# Shaping a minibinder against a tetratricopeptide repeat protein

A lysine flanked by aromatic rings marks the binding site on this tetratricopeptide repeat protein from Alphaproteobacteria. Its side chain offers both a positive charge and a stretch of nonpolar carbon. The binder is a helical miniprotein of 63 residues. All structures and binding outcomes here are computed predictions, not laboratory measurements.

Target sequence: MLELVSEPDTINFGDLPEEIDALLQQGVAAYRRDHVRADRLFRQALAAAPQQLPTYFCLYKIHTYQGHLDEAKAVAELGLAEAARQAGWPADWRRWVPHDPLPDGAGRFALYTLKALAFIHLRNNDSTSAANMLGALRRLDPTGAVGWPVVAALAEGIGSE

Starting binder: MIEKLLKEYKKDDPNRAKILLKMVKEIKKNPGYSKKTKEIVEDIAFDVLDPIGERFFEILILN

Predicted complex (target, then binder):
């Protein structure tokens, strides 16, 4: 097996098919100068291999950064569903149960994606949905390993408006 | 102050989450920060403690 020599500006997405990793790296490299090209490259990867979780991550991140919150939410929901399926968890995140130790792989991705959805809802002025998801994360990740407490800190001013 | 905290955050420091909470507190306390500055801090919070996310944000946004 040939070892991949990482460039300083590449991302280790884990074990991906070479063609999918290449599409994701090209999208990452394109983003600063051409958001549309980055989106197209990531969507090409998604179409070719919808089981590869990092593609959902790339898409919901760039749409969140750009304020395309409906699109970010839609892709994050698809990624959440695929991660839950791979982890053997219920599709409904409200039915997820805590694991000790915190899961690796698809389960960890699912927890990160739930945090991402909470953030997306918060930015979209849906504080009720965000609070419900953060409440679930408090139960599922009580030590805050996926970073949900920082998102909770952002949410704390909403009710005082 | 946000520029100083961003420099501290960019260091590979195991206390990144604490630095980020300081940035969140700062943008909530001081209404003079631009929308763009507040969004950068929020986007950092979006990516914190996700190693892929932190690297992704660094390459796409901070560099």
């Amino acid at each position: 097996m040939l070892e991949l020599v990482s460039e300083p500006d590449t991302i280790n997405f884990g074990d991906l098919p070479e063609e999918i990793d290449a599409l994701l790296q090209q999208g990452v490299a394109a983003y600063r100068r051409d958001h549309v090209r980055a989106d197209r490259l990531f969507r090409q990867a998604l179409a070719a291999a919808p089981q590869q979780l990092p593609t959902y991550f790339c898409l919901y991140k760039i749409h969140t950064y750009q304020g395309h919150l409906d699109e970010a939410k839609a892709v994050a929901e698809l990624g959440l569903a695929e991660a839950a399926r791979q982890a053997g968890w219920p599709a409904d995140w409200r039915r997820w149960v805590p694991h000790d130790p915190l899961p690796d792989g698809a389960g960890r991705f699912a927890l990160y994606t739930l945090k991402a959805l909470a953030f997306i809802h918060l930015r979209n002025n849906d504080s009720t949905s965000a609070a419900n998801m953060l409440g679930a994360l408090r139960r599922l990740d009580p030590t805050g390993a996926v970073g949900w407490p920082v998102v909770a800190a952002l949410a704390e001013g909403i009710g005082s408006e | 102050m946000i520029e100083k905290l961003l420099k501290e955050y960019k260091k590979d420091d195991p206390n990144r989450a604490k630095i980020l909470l300081k940035m969140v507190k700062e943008i909530k306390k001081n209404p003079g920060y631009s929308k763009k500055t507040k969004e950068i801090v929020e986007d950092i919070a979006f990516d914190v403690l996700d190693p892929i996310g932190e690297r992704f944000f660094e390459i796409l946004i901070l560099n």

The lysine is target Lys61, and the binder's third helix meets it with Phe46 and Asp47. A loop then passes target Tyr112 and leads into the fourth helix, which lies along target Ile11, Val28 and Tyr65. The second helix covers target Val150 and Leu154.

Each candidate is made from the working design, the best so far, and compared with it. Replacements carry forward only when predicted affinity is higher.

## Alanine 45 to tyrosine and isoleucine 52 to glutamine

Changing alanine 45 to tyrosine and isoleucine 52 to glutamine lowers predicted affinity. Ala45 fits against target Val150 and Leu154, and Ile52 against target Phe13 and Phe57. The candidate cannot be placed reliably. Tyrosine may crowd the first patch, or polar glutamine may suit the second poorly.

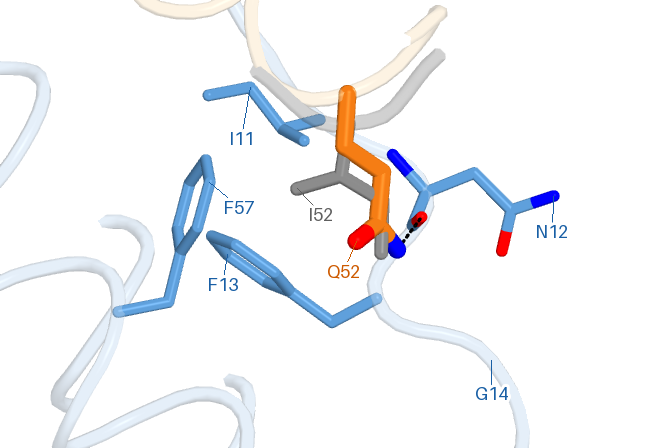
Isoleucine 52 (gray) to glutamine (orange), with target residues including Ile11, Phe13 and Phe57 in blue. Only one of the repeated predictions is pictured each time, with dashes for its possible hydrogen bonds; some don't hold up in repeat predictions, and the text doesn't count them.

## Isoleucine 59 to leucine

Predicted affinity is about the same after changing isoleucine 59 to leucine. Both isomers reach from the fourth helix to target Asp9, Thr10, Ile11 and Val28, so their branching seems to matter little.

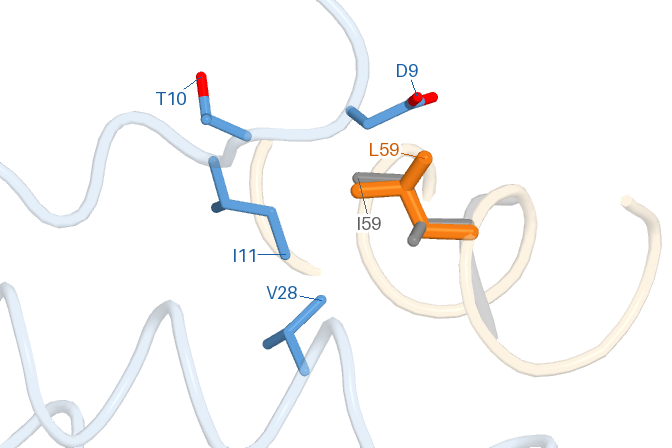
Isoleucine 59 to leucine, beside target Asp9, Thr10, Ile11 and Val28.

## Arginine 55 to proline and isoleucine 59 to valine

Together, arginine 55 to proline and isoleucine 59 to valine give far lower predicted affinity. Arg55 hydrogen-bonds to the target backbone at Pro8 and Thr10. Proline cannot do this and may distort the fourth helix, but no dependable complex emerges, and the valine's share is unknown.

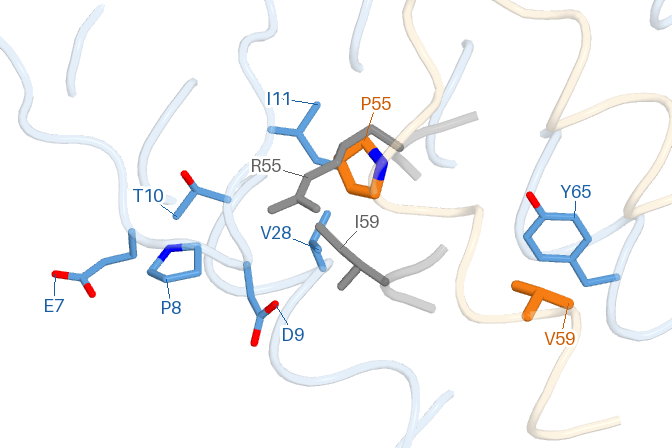
Arginine 55 to proline and isoleucine 59 to valine, overlaid on the earlier pose near target Pro8, Thr10 and Val28.

## Aspartate 50 to proline

Changing aspartate 50 to proline makes predicted affinity lower. Asp50 lies in the binder's loop against target Tyr112, while the candidate's placement is uncertain. Proline removes a charge and restricts the backbone, and either could unsettle the loop.

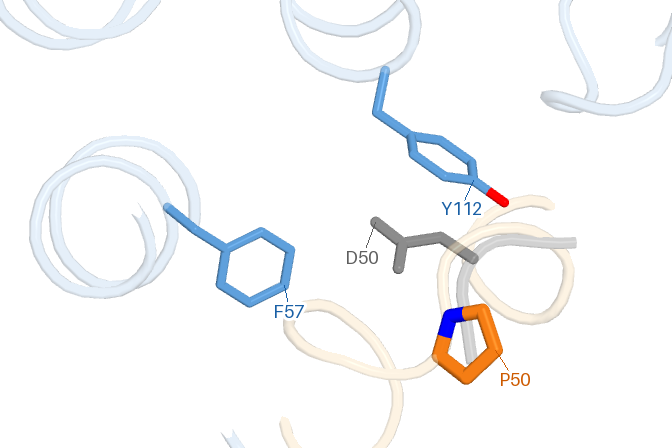
Aspartate 50 to proline, overlaid on the earlier pose beside target Phe57 and Tyr112.

## Aspartate 43 to asparagine and isoleucine 61 to methionine

Pairing aspartate 43 to asparagine with isoleucine 61 to methionine leaves predicted affinity essentially level. Binder position 43 trades its salt bridge with target Arg123 for a hydrogen bond, and position 61 loses a backbone hydrogen bond to target Arg32. Both still touch target Tyr65, so much of the local fit appears to survive.

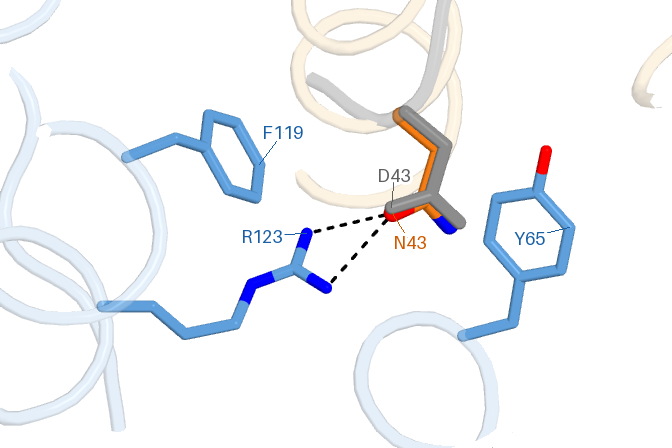
Aspartate 43 to asparagine, with target Tyr65, Phe119 and Arg123.

## Glutamate 39 to tryptophan

Predicted affinity is lower when glutamate 39 changes to tryptophan. Glu39, in the third helix, only grazes target Arg123, and the candidate has no reliable placement, so the contacts explain little. A negative charge near that arginine may help even at a distance.

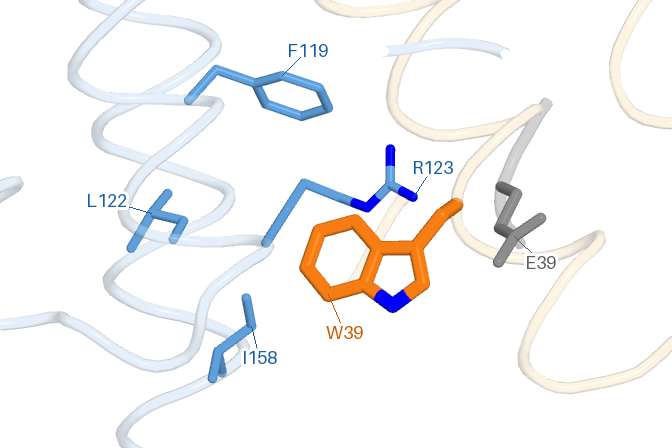
Glutamate 39 to tryptophan, near target Phe119, Leu122, Arg123 and Ile158.

## Aspartate 50 to asparagine

The replacement of aspartate 50 by asparagine gives far lower predicted affinity. Asparagine is about the right size to keep the contact with target Tyr112, yet the binder finds no convincing position. With shape so nearly preserved, the result suggests that the loop needs the negative charge.

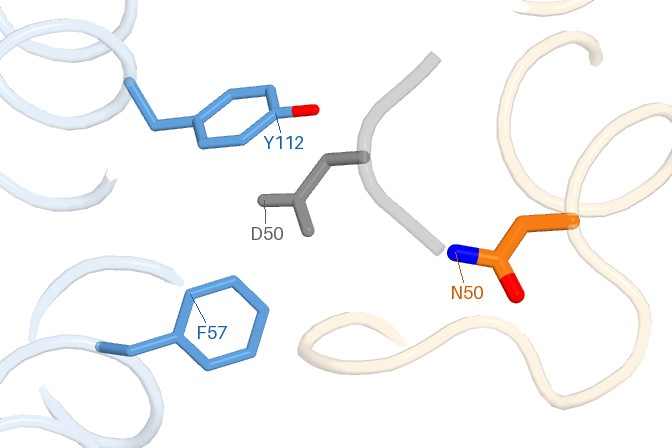
Aspartate 50 to asparagine, superimposed on the earlier pose with target Phe57 and Tyr112.

## Alanine 17 to phenylalanine

Changing alanine 17 to phenylalanine gives higher predicted affinity. Ala17, in the second helix, makes no lasting contact, whereas the ring reaches target Val150 and probably buries more of its nonpolar surface. Elsewhere, binder Lys28 gains a hydrogen bond to the backbone of target Glu156, and binder Phe46 loses contact with target Tyr65. Phe17 joins the working design.

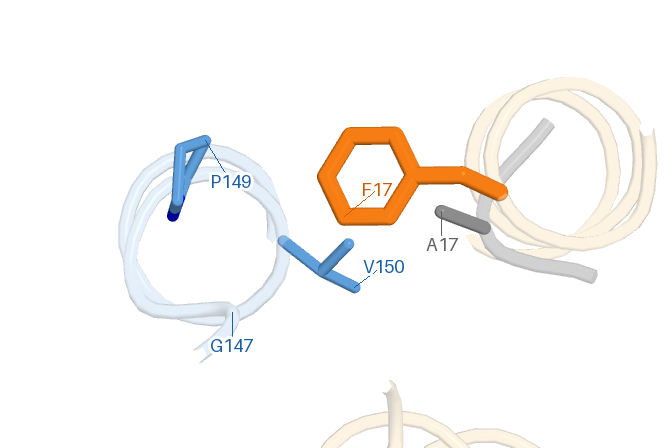
Alanine 17 to phenylalanine, beside target Gly147, Pro149 and Val150.

## Glutamate 42 to alanine

With glutamate 42 changed to alanine, predicted affinity is far lower. From the third helix, Glu42 lies against target Phe119 and Leu154 and forms a salt bridge with Arg123. Alanine keeps only the Phe119 contact, suggesting that this position needs reach, charge or both.

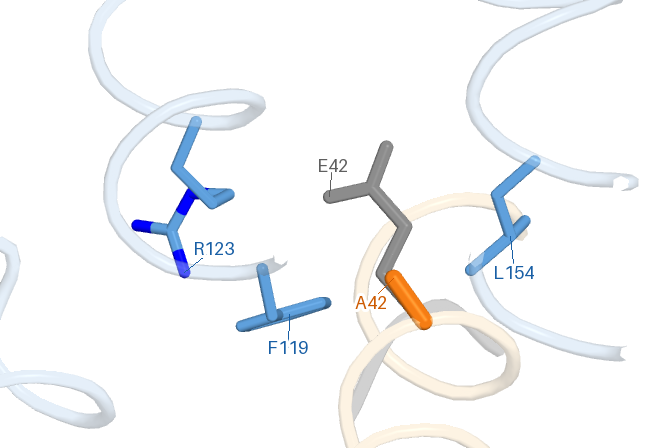
Glutamate 42 to alanine, with target Phe119, Arg123 and Leu154.

## Isoleucine 59 to threonine

Changing isoleucine 59 to threonine hardly moves predicted affinity. The smaller, polar side chain gives up close packing and merely brushes target Ile11, Val28 and Arg32. As with leucine, the position seems tolerant: a residue can touch the target without contributing much.

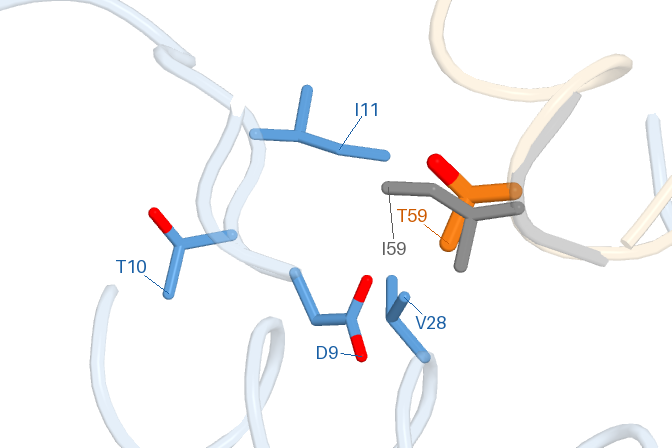
Isoleucine 59 to threonine, near target Asp9, Thr10, Ile11 and Val28.

## Phenylalanine 57 to valine

Predicted affinity is higher after changing the binder's phenylalanine 57 to valine. The ring, in the fourth helix, rests on target Tyr65, which valine scarcely reaches. Binder Leu60 now meets that tyrosine, so removing bulk may let the helix settle more comfortably. Val57 is carried forward.

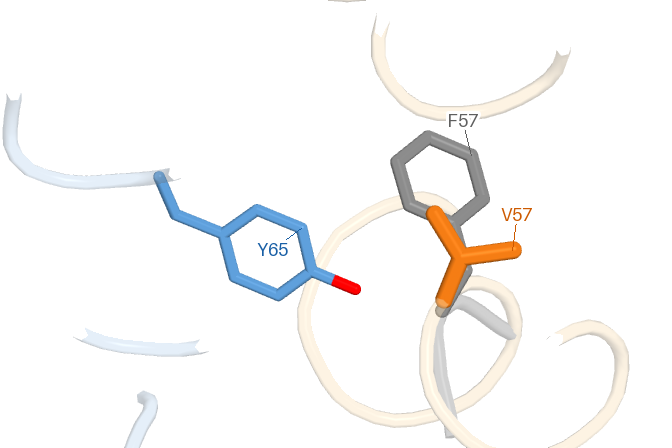
Binder phenylalanine 57 to valine, beside target Tyr65.

## Aspartate 50 to tyrosine

Changing aspartate 50 to tyrosine results in far lower predicted affinity. An aromatic ring could in principle stack on target Tyr112, but no trustworthy complex is predicted. Loss of the charge is again a plausible cause, perhaps compounded by bulk.

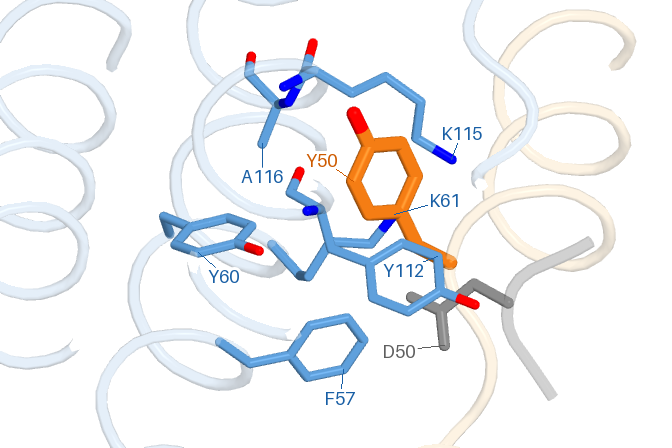
Aspartate 50 to tyrosine, overlaid on the earlier pose among target Phe57, Lys61, Tyr112 and Lys115.

## Leucine 20 to alanine

Shortening leucine 20 to alanine yields higher predicted affinity. Leu20 presses on target Val150 from the second helix, while alanine only skims it. Binder Phe17 now reaches target Pro149, and binder Ala45 regains a contact with target Val150. The smaller residue may make room for its neighbours. The working design takes on Ala20.

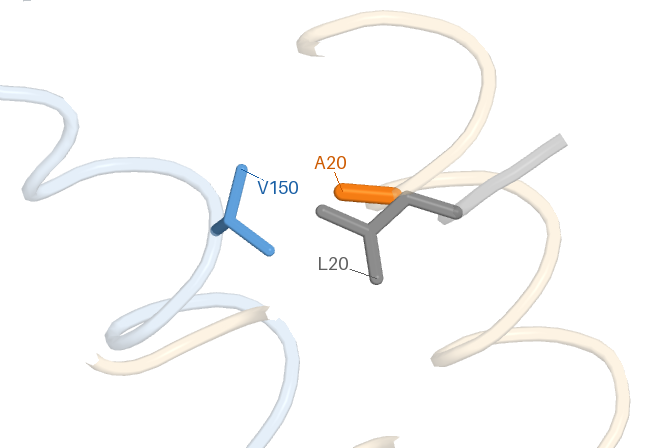
Leucine 20 to alanine, next to target Val150.

## Aspartate 50 to tryptophan

Predicted affinity is far lower with aspartate 50 changed to tryptophan. In the working design, Asp50 now forms a salt bridge with target Lys61 besides touching Tyr112. The candidate cannot be positioned with confidence. Like proline, asparagine and tyrosine, tryptophan lacks the carboxylate, which is the likeliest common explanation.

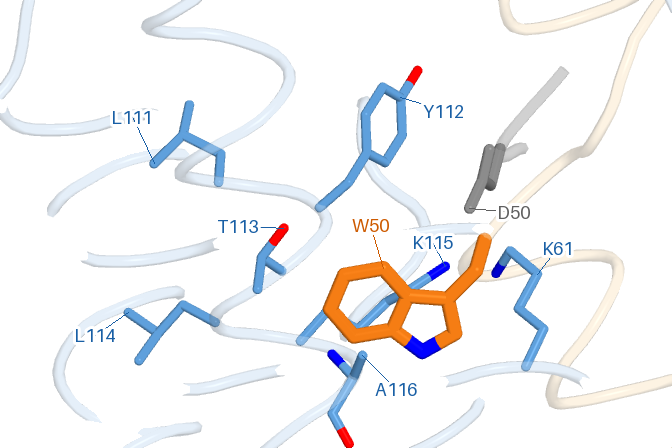
Aspartate 50 to tryptophan, superimposed on the earlier pose near target Lys61, Tyr112 and Lys115.

## Phenylalanine 56 to glycine and asparagine 63 to leucine

Combining phenylalanine 56 to glycine with asparagine 63 to leucine makes predicted affinity far lower. Phe56 fills a pocket lined by target Ile11, Phe13, Val28, Cys58, Lys61 and Tyr65, whereas glycine just grazes Ile11. The binder's last residue also loses its backbone hydrogen bond to target Arg32, and the whole binder shifts. Losing the ring is a plausible cause, though neither replacement is tested alone.

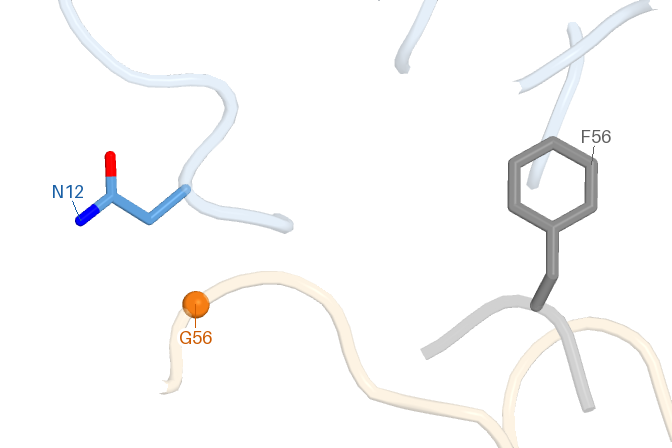
Phenylalanine 56 to glycine near target Asn12, with the old binder overlaid on the new pose.

## Glycine 53 to aspartate

Changing glycine 53 to aspartate lowers predicted affinity. Gly53, in the fourth helix, lightly touches target Lys61 and Tyr65, but the aspartate meets target Ile11 instead. Binder Asp50 loses its salt bridge to the lysine, and binder Leu49 its backbone hydrogen bond to target Tyr112. The added side chain seems to disturb the neighbouring loop.

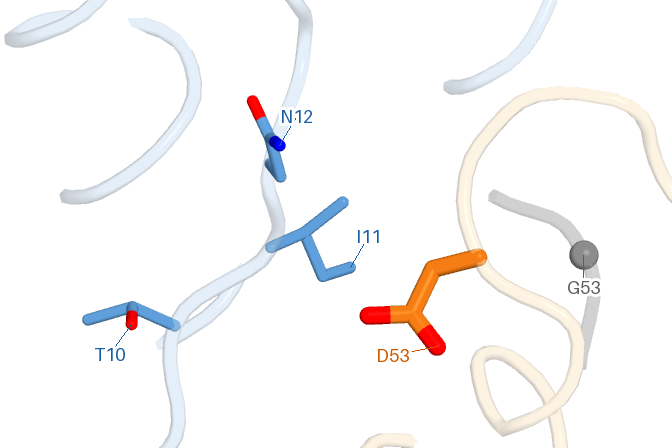
Glycine 53 to aspartate near target Thr10, Ile11 and Asn12, with the old binder overlaid on the new pose.

## Isoleucine 61 to methionine

On its own, isoleucine 61 to methionine gives lower predicted affinity. Either side chain contacts target Tyr65 from the end of the fourth helix, but binder Phe46 loses that tyrosine and binder Asp50 loses its salt bridge. The cost may therefore be indirect. The earlier neutral result with methionine comes from a different working design and includes Asn43, so context may matter.

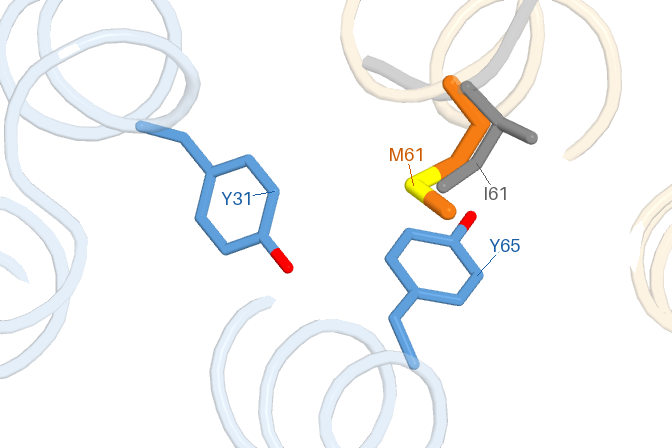
Isoleucine 61 to methionine, with target Tyr31 and Tyr65.

## Leucine 21 to valine

Predicted affinity is lower when leucine 21 changes to valine. Leu21, in the second helix, brushes target Val150 and Ala153, and the shorter valine keeps no steady contact. Binder Val48 also loses its backbone hydrogen bond to target Lys115, and binder Asp50 its salt bridge. Leucine may help to seat the binder despite its light touch.

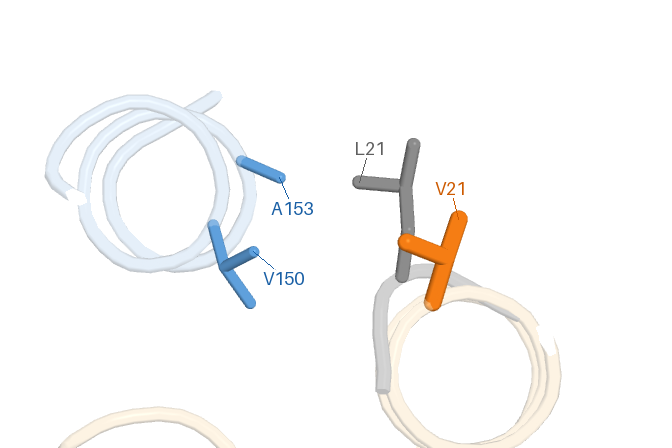
Leucine 21 to valine, near target Val150 and Ala153.

## Valine 48 to isoleucine and arginine 55 to tyrosine

Changing valine 48 to isoleucine and arginine 55 to tyrosine gives higher predicted affinity. In the loop, Ile48 keeps the backbone hydrogen bond to target Lys115 and the packing on Val150, and also reaches Gly147. Tyr55 gives up arginine's hydrogen bond to target Thr10 but stays against Ile11. Nearby, binder Ile52 gains contact with target Pro54 and Lys61. Better packing may explain the gain, but the replacements' effects cannot be separated. Both are kept.

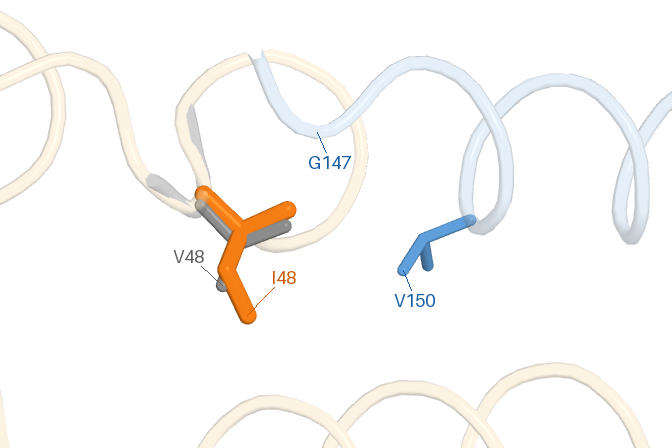
Valine 48 to isoleucine, beside target Gly147 and Val150.

## The final design

The best design carries Phe17, Ala20, Ile48, Tyr55 and Val57. Its predicted affinity is far higher than that of the starting binder, and its interface is modelled with confidence.

Final binder: MIEKLLKEYKKDDPNRFKIALKMVKEIKKNPGYSKKTKEIVEDIAFDILDPIGEYFVEILILN

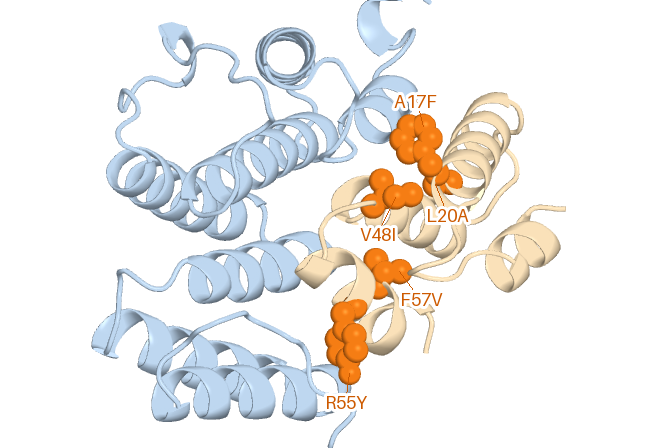
The final complex, with the target pale blue, the binder pale orange and side chains that differ from the start as orange spheres.

## What this target wants from a binder

The predictions favor aromatic rings and acids around target Lys61. Binder Phe46 and Phe56 pack against the lysine and its surroundings, although Phe46 is never varied and Phe56 only in a pair. Binder Asp47 and Asp50 answer its charge, while Glu42 and Asp43 pair with target Arg123. The evidence is clearest for Asp50 and Glu42. Between the third and fourth helices, the backbone of Ile48 and Leu49 hydrogen-bonds to target Lys115 and Tyr112.

Around this core, the predictions favor nonpolar side chains of fitting size. Near target Val150, that means phenylalanine at binder position 17, alanine at 20 and leucine at 21. Beside target Tyr65, valine is preferred to phenylalanine at binder position 57. Ile48 and Tyr55 are favored together, and position 59 accepts leucine or threonine.

The predictions argue against removing the acids at binder positions 39, 42 and especially 50, and against aspartate at 53 or methionine alone at 61. They also disfavor the pairs that put tyrosine at 45 with glutamine at 52, proline at 55 with valine at 59, and glycine at 56 with leucine at 63.